Scientist: The target is the Rorf147 protein from Leuconostoc.

Target sequence: MQLLPDINEAATIRDVRQFFEVEVERIARIAHEDMGGLKSPTMSDMPRSETFGNSVETRLNKQIEARMLFDKIKTAISFIKYPYRQILETRYIDGMNWLDMGSQFQYSSRQLMRKRDLAFLYFADTFEEVHDFHIYQ

Starting binder: MTEEELLAAYEDESGYWDVVRRDARRMSDEEGVRFLQDFVDDGDELDRRMGRYALRRDRRFRRALAAR

The two are predicted to dock like this:
């Protein structure tokens, strides 16, 4: 009997990496979409058709959901120890490219890629209550 | 298990090198060469082998190296 289940680290890292590379950018984009033009003219000049109003409301609700999820992602990252927290923040929140990060952190690209993978493993731990990325053996 | 067999299992299971090569291909030719050269210069035996492989397999990186 195991007190804690064994984790397939390579598979867990692969799943978290896919999340950061495919989903996080999209979530951030939706969360920060400029809705000012839609809100201003739509609310003041709403047509008699309720369909138009529902379309605007649906887009705003999607943005609210994306903002909530993005905040949970940032919170989970914030619990990760140095330098893994800062690597994830700089790359996936701030959008810095890998070469510039090498200069900033004083790491080679090889060192950054290895630390990134470990950072993904730590993220799986800190994000577990939101979504469990762990692949169990 | 030989060292080569261990490294192949890691590469296959995690997809690490597929991602490294993909990231390099998304850079400019010069940036990609610099990115991959770090693996050759700073890596262990697998990193050096795979870095050299990546630099040689892609024509744009070979051309960028030759132009230096």
């Amino acid at each position: 009997m195991q007190l804690l289940p064994d984790i397939n680290e390579a598979a867990t890292i692969r799943d978290v990496r896919q999340f950061f590379e495919v989903e996080v950018e999209r979530i951030a984009r939706i969360a920060h979409e400029d809705m000012g033009g839609l809100k201003s003219p739509t609310m003041s000049d709403m047509p008699r058709s309720e369909t138009f109003g529902n379309s605007v409301e649906t887009r705003l609700n999607k943005q609210i959901e994306a903002r909530m999820l993005f905040d949970k992602i940032k919170t989970a990252i914030s619990f990760i120890k140095y330098p893994y927290r800062q690597i994830l923040e700089t790359r996936y929140i701030d959008g810095m490219n890998w070469l510039d990060m090498g200069s900033q952190f004083q790491y080679s690209s090889r060192q950054l890629m290895r630390k990134r993978d470990l950072a993904f493993l730590y993220f799986a731990d800190t994000f577990e209550e939101v979504h469990d990325f762990h692949i169990y053996q | 298990m030989t060292e080569e067999e261990l490294l192949a299992a890691y590469e296959d299971e995690s997809g690490y090198w597929d991602v490294v090569r993909r990231d390099a291909r998304r850079m400019s030719d010069e940036e990609g060469v610099r990115f991959l050269q770090d693996f050759v210069d700073d890596g262990d035996e697998l990193d050096r082998r795979m870095g050299r492989y990546a630099l040689r397999r892609d024509r744009r990186f070979r051309r960028a190296l030759a132009a230096r």

All structures and binding outcomes here are computed rather than measured.

Frankly, is Y16F+E31S+D47G bad news for binding?

Colleague: Yes, predicted binding suffers. In the starting binder, Tyr16 lies against the target's Met113, Arg114 and Asp117, Glu31 touches target Leu99, and Asp47 forms salt bridges with target Arg110 and Arg114. The variant has no reliable pose, so lost charge pairing is only one possible cause.

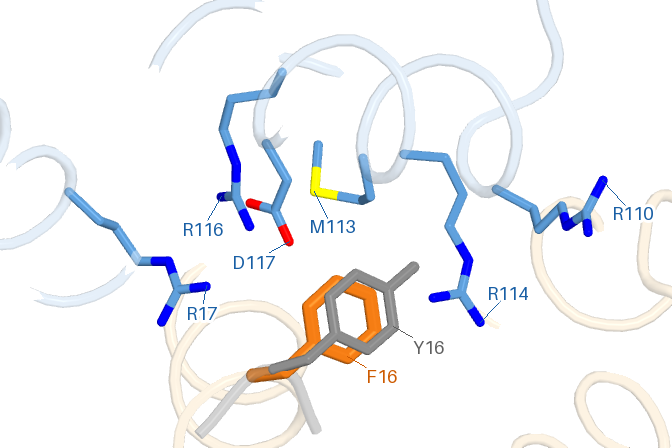
Y16F overlaid on the starting pose near target Met113, Arg114 and Asp117, with the old side chain gray, the new one orange and target residues blue. These views use one predicted model apiece and draw its polar contacts as dashes; the text counts only contacts that most of the models share.

Scientist: How does G15W+F39E+D42Y change affinity for the target?

Colleague: It is predicted to lower it. Binder Gly15 grazes target Arg17, Phe39 rests on target Ser109, Arg110 and Met113, and Asp42 hydrogen-bonds to target Ser108. The new arrangement is uncertain, but a charge in place of the phenyl ring could spoil packing, and the added aromatics may not fit.

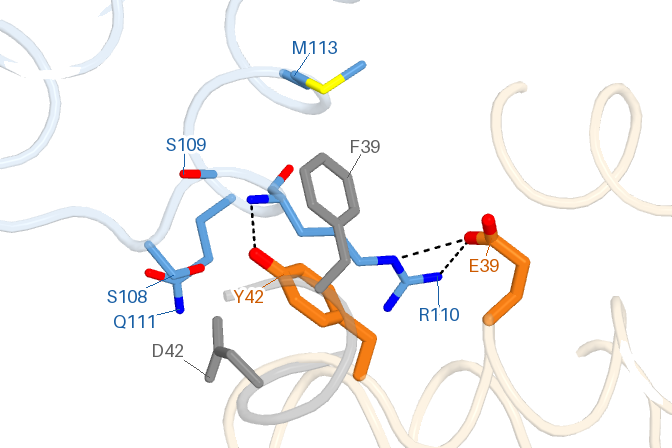
D42Y and F39E beside target Ser108, Ser109, Arg110 and Met113.

Scientist: Is R22K+D38H+D47Q neutral as far as binding goes?

Colleague: No, it's modelled as detrimental, with no dependable pose. Binder Arg22 pairs with target Glu21, Asp38 hydrogen-bonds to the backbone and side chain of target Ser109, and Asp47 pairs with target arginines. Lysine keeps its position's charge, so removing the carboxylates seems the likelier problem.

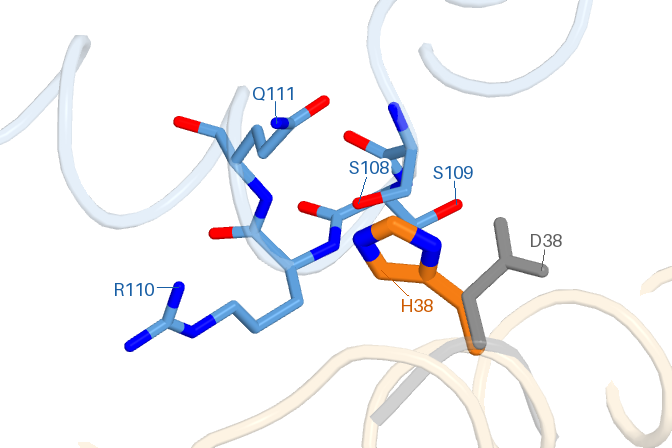
D38H overlaid on the starting pose near target Ser108 and Ser109.

Scientist: Is V19E+D23E bad news for binding?

Colleague: No, good news: predicted binding rises sharply. Binder Val19 simply leans on target Arg17, whereas Glu19 forms salt bridges with target Arg17 and Arg116 and touches Met113. Lengthening binder Asp23 to glutamate moves its salt bridge from target Arg116 to Arg91 and adds contact with Trp98. These pairings apparently outweigh repulsion from the target's nearby Glu21 and Asp117. This variant becomes the parent sequence.

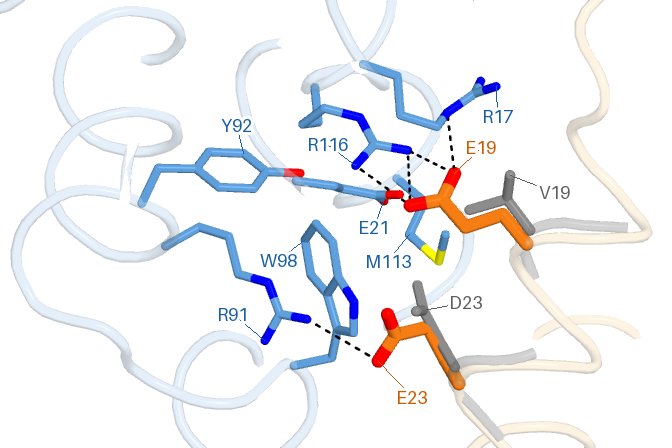
V19E and D23E among target Arg17, Glu21, Arg91, Trp98 and Arg116.

Scientist: What does S14E+F35I+F39L do to affinity?

Colleague: It is expected to lower it greatly. Binder Ser14 contacts target Ala10 and Arg17, Phe35 sits against target Trp98, Ser109 and Met113, and Phe39 covers target Ser109 and Arg110. Smaller, branched side chains may fill that surface less well than flat rings, though the variant can't be placed reliably.

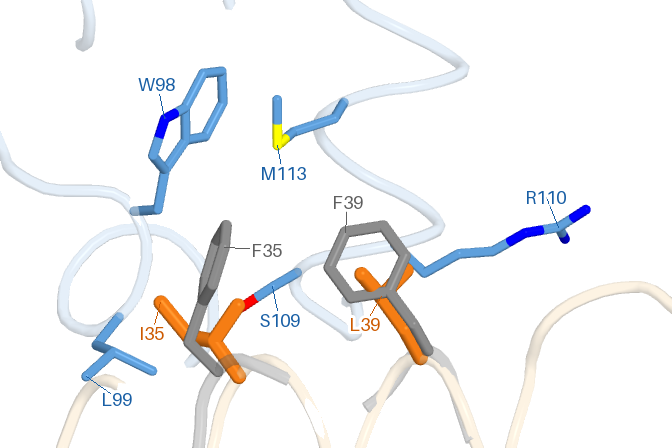
F35I and F39L on the parent's pose near target Trp98, Ser109 and Met113.

Scientist: Is E19V+E31V+G43Y a neutral change?

Colleague: No, it's predicted to be very detrimental, and no clear pose emerges. Valine cannot make binder Glu19's salt bridges to target Arg17 and Arg116, a plausible cause. But the variant also alters binder Glu31, against target Leu99, and puts a large ring at loop residue Gly43, near target Arg110.

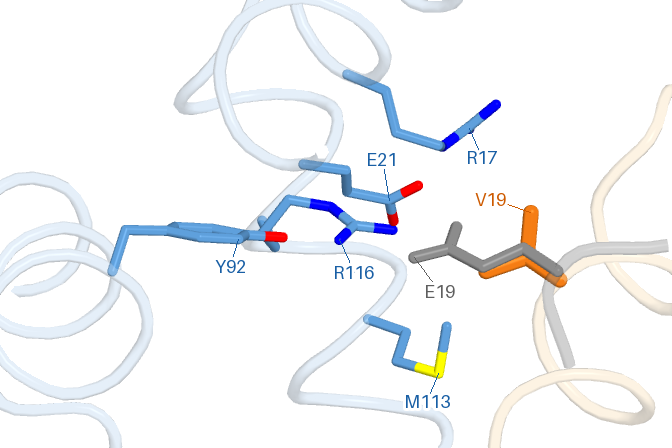
E19V on the parent's pose near target Arg17 and Arg116.

Scientist: Honestly, is V20I+D47S+D58W bad news?

Colleague: No, computed binding improves. Binder Ile20 keeps valine's contact with target Met113. Ser47 trades the salt bridges to target Arg110 and Arg114 for a hydrogen bond and packing with Arg110, while binder position 58 has no lasting contact either way.

The binder's first helix also gains contacts: Glu3 with target Leu118 and Tyr122, and Glu4 with target Arg114. These may offset the backbone hydrogen bonds lost by binder Glu13 and Ser14, but no single mutation can take the credit. All three join the parent sequence.

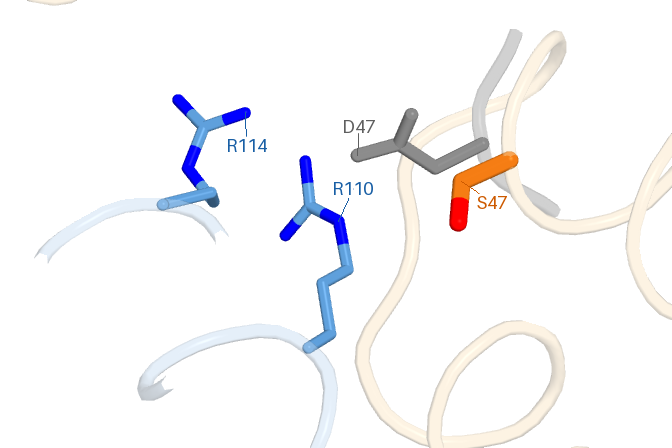
D47S beside target Arg110 and Arg114.

Scientist: How does E23K+F35W change affinity?

Colleague: Predicted affinity drops steeply. Binder Glu23 pairs with target Arg91, which lysine would tend to repel. Binder Phe35 nestles against target Trp98, Ser109 and Met113, where tryptophan may be too large. Without a trustworthy pose, both explanations remain inferences.

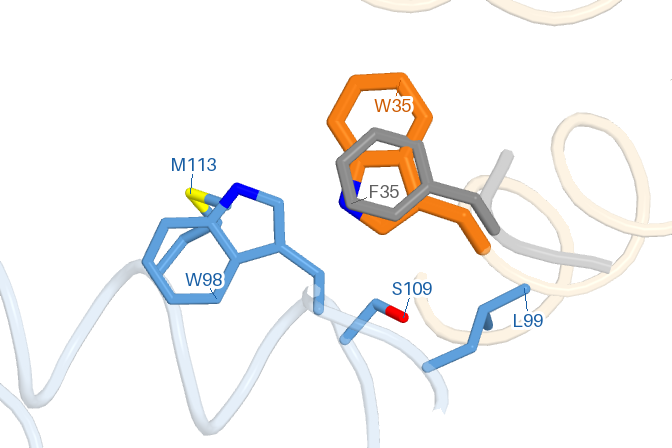
F35W on the parent's pose near target Trp98, Ser109 and Met113.

Scientist: Is L7D+R34W+G43Q neutral for binding?

Colleague: No, it's detrimental in the prediction, and the binder sits differently. Binder Arg34 touches target Leu99, and Trp34 extends that to target Trp98, Ser109 and Leu112. However, binder Asp7 loses leucine's packing against target Arg114 and Leu118, and Gln43 finds no steady partner. The broader aromatic contact apparently doesn't make up for the other changes.

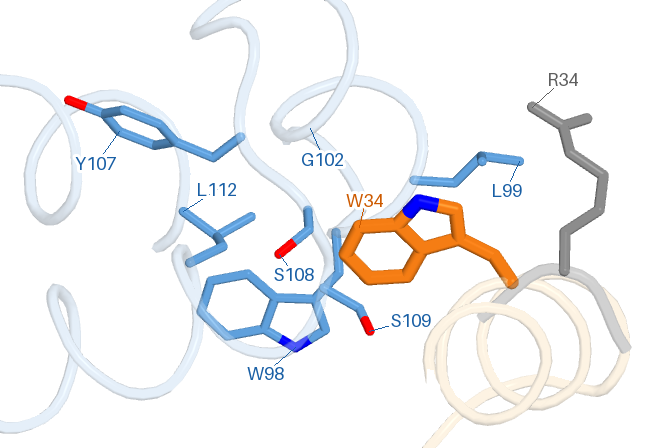
R34W among target Trp98, Leu99, Ser109 and Leu112.

Scientist: Is L6F+I20F+E23A bad news for binding?

Colleague: Yes, modelled binding suffers badly, leaving the pose unresolved. Binder Leu6 fits against target Glu9, Ala10 and Ile13, and Ile20 against target Met113. Phenylalanines could crowd either spot, and alanine cannot keep binder Glu23's salt bridge to target Arg91.

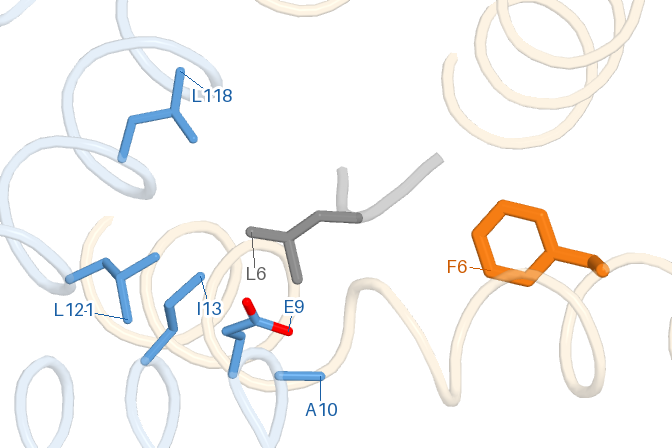
L6F on the parent's pose near target Glu9, Ala10 and Ile13.

Scientist: How does affinity respond to Y16L+E19V+R34A?

Colleague: It is predicted to fall a long way, with no credible pose. Binder Tyr16 now only brushes target Met113 and Asp117, and Arg34 leans on target Leu99. Losing binder Glu19's bridges to target Arg17 and Arg116 is the leading suspect, since both variants that restore valine fare much worse, though neither isolates it.

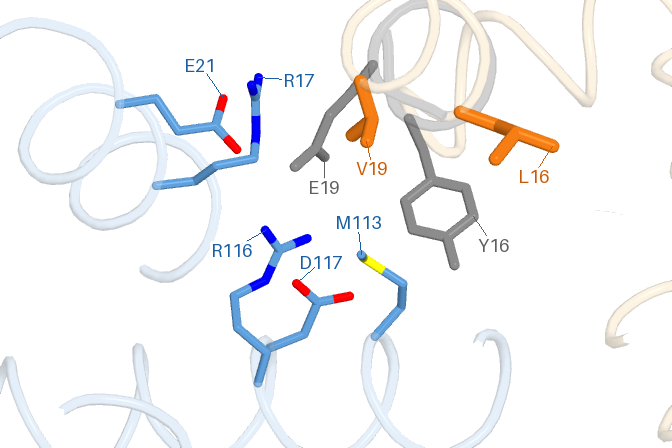
E19V and Y16L on the parent's pose near target Arg17, Met113 and Arg116.

Scientist: Is F35V+F39Y a neutral change?

Colleague: No, it's computed to be highly detrimental. The two binder phenylalanines share target Ser109 and Met113, with Trp98 and Arg110 alongside. Valine is smaller and less comfortable in a helix, while tyrosine adds a hydroxyl that needs room and a partner. Either could upset this patch, but the new contacts are unknown.

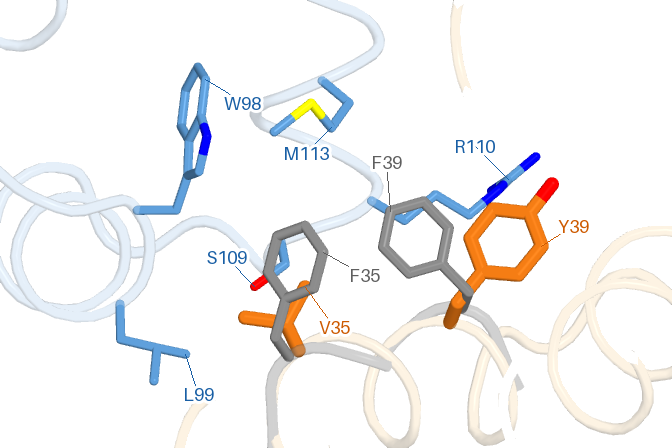
F39Y and F35V on the parent's pose near target Trp98, Arg110 and Met113.

Scientist: Plainly, is E3L+F35L+F39R bad news?

Colleague: Yes, predicted binding is far weaker, and the placement is uncertain. Leucine cannot make binder Glu3's hydrogen bond to target Tyr122. Both binder rings over target Met113 also disappear, and Arg39 would bring positive charge close to target Arg110. Any of these could contribute.

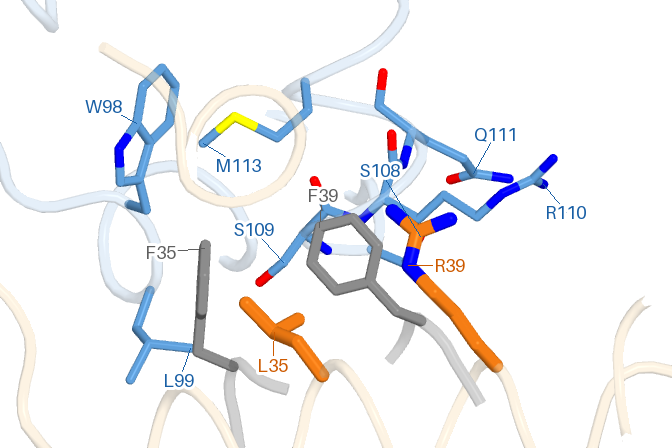
F35L and F39R on the parent's pose near target Trp98, Arg110 and Met113.

Scientist: How does E13D+Y53L change affinity?

Colleague: It leaves predicted affinity about the same. Binder Asp13 keeps glutamate's salt bridge to target Arg14, suggesting that this loop tolerates a shorter acid. Binder position 53 has no steady target contact before or after. Contacts from binder Leu6 to target Ile13 and binder Asp42 to target Gln111 drop away, and the parent sequence stays as it is.

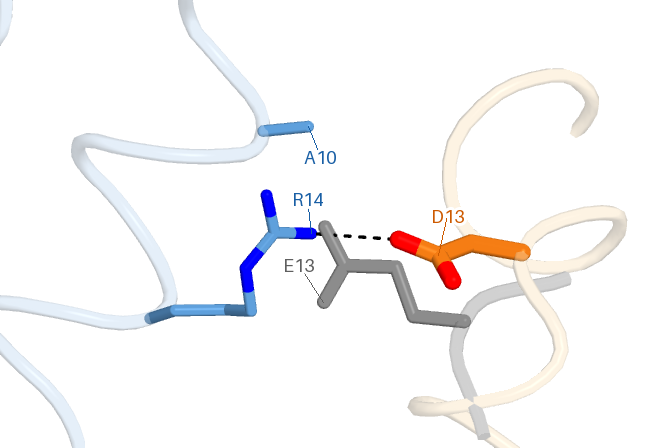
E13D beside target Ala10 and Arg14.

Scientist: Is E4R+D44K neutral as far as binding goes?

Colleague: No, it's expected to be severely detrimental. Binder Glu4 pairs with target Arg114, and binder Asp44 with target Arg110. Reversing both charges probably turns attraction into repulsion, although there is no reliable pose to show it.

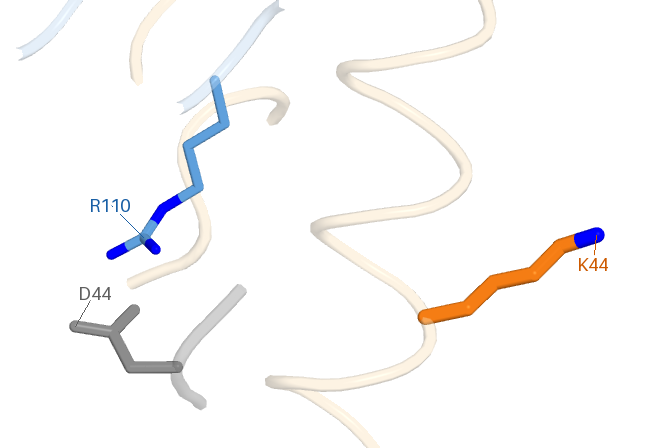
D44K on the parent's pose near target Arg110.

Scientist: Is E3D+E11Y bad news for binding?

Colleague: Yes, computed binding suffers greatly. Binder Glu3 reaches target Leu118 and Tyr122, and Glu11 forms a salt bridge with target Arg114. Neither replacement holds a contact, perhaps because aspartate is too short and tyrosine is uncharged. Binder Glu4 also loses target Arg114, and binder Leu6 loses target Glu9 and Ile13, suggesting that the first helix loosens its hold.

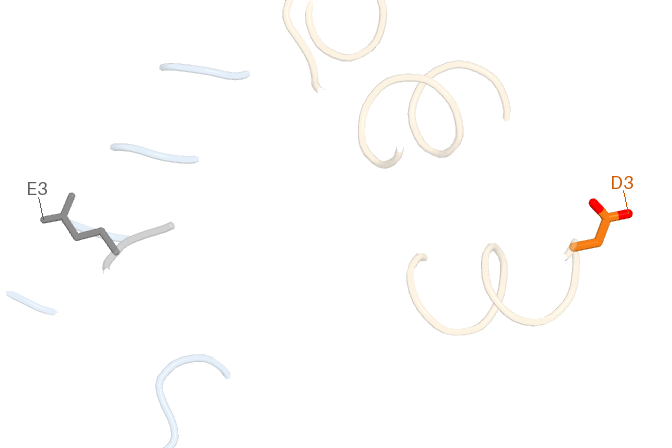
E3D, with the parent binder overlaid on the variant's pose.

Scientist: What does L7V+D42A do to affinity?

Colleague: It lowers predicted affinity sharply, with no convincing pose. Binder Leu7 lies against target Arg114 and Leu118, which the shorter valine may not reach. Alanine cannot reproduce binder Asp42's side-chain hydrogen bonds to target Ser108 and Gln111. The two effects can't be separated.

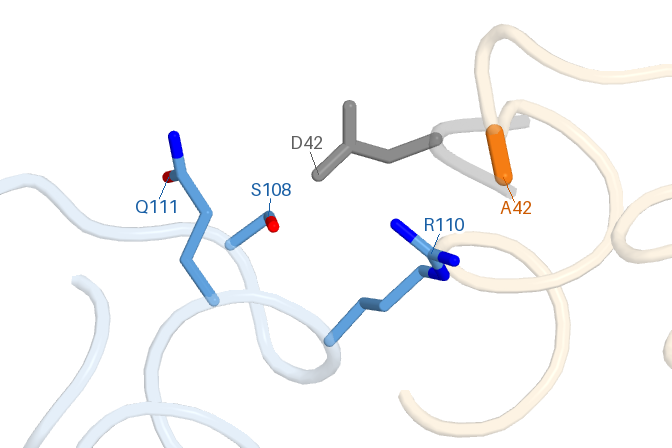
D42A beside target Ser108, Arg110 and Gln111.

Scientist: Which design comes out best overall?

Colleague: The one carrying V19E+D23E and V20I+D47S+D58W. It is predicted to bind far better than the start, with a confidently modelled interface.

Final binder: MTEEELLAAYEDESGYWDEIRREARRMSDEEGVRFLQDFVDDGDELSRRMGRYALRRWRRFRRALAAR

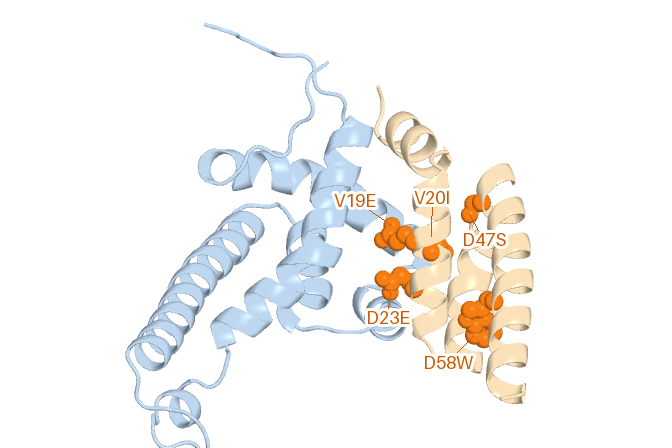
The final complex, with the target pale blue, the binder pale orange and side chains that differ from the start as orange spheres.

Scientist: So what does this target want from a binder?

Colleague: The predictions favor acids facing its arginines. Binder Glu19 pairs with target Arg17 and Arg116, Glu23 with target Arg91, Glu4 and Glu11 with target Arg114, and Asp44 with target Arg110. Either acid at binder position 13 serves target Arg14.

They also favor closely fitted nonpolar groups: binder Phe35 and Phe39, with Ile20, around target Met113, and binder Leu6 and Leu7 against target Ile13 and Leu118. Hydrogen bonds complete the interface, from binder Asp38, Asp42 and Ser47 to the target's Ser108 to Gln111 stretch, and from binder Glu3 to target Tyr122.

The predictions argue against reversing those charges, removing Glu19, resizing the packed leucines or replacing the phenylalanine pair, even with similar residues. Because the mutations come in groups, these preferences are firmer for whole patches than for any one position.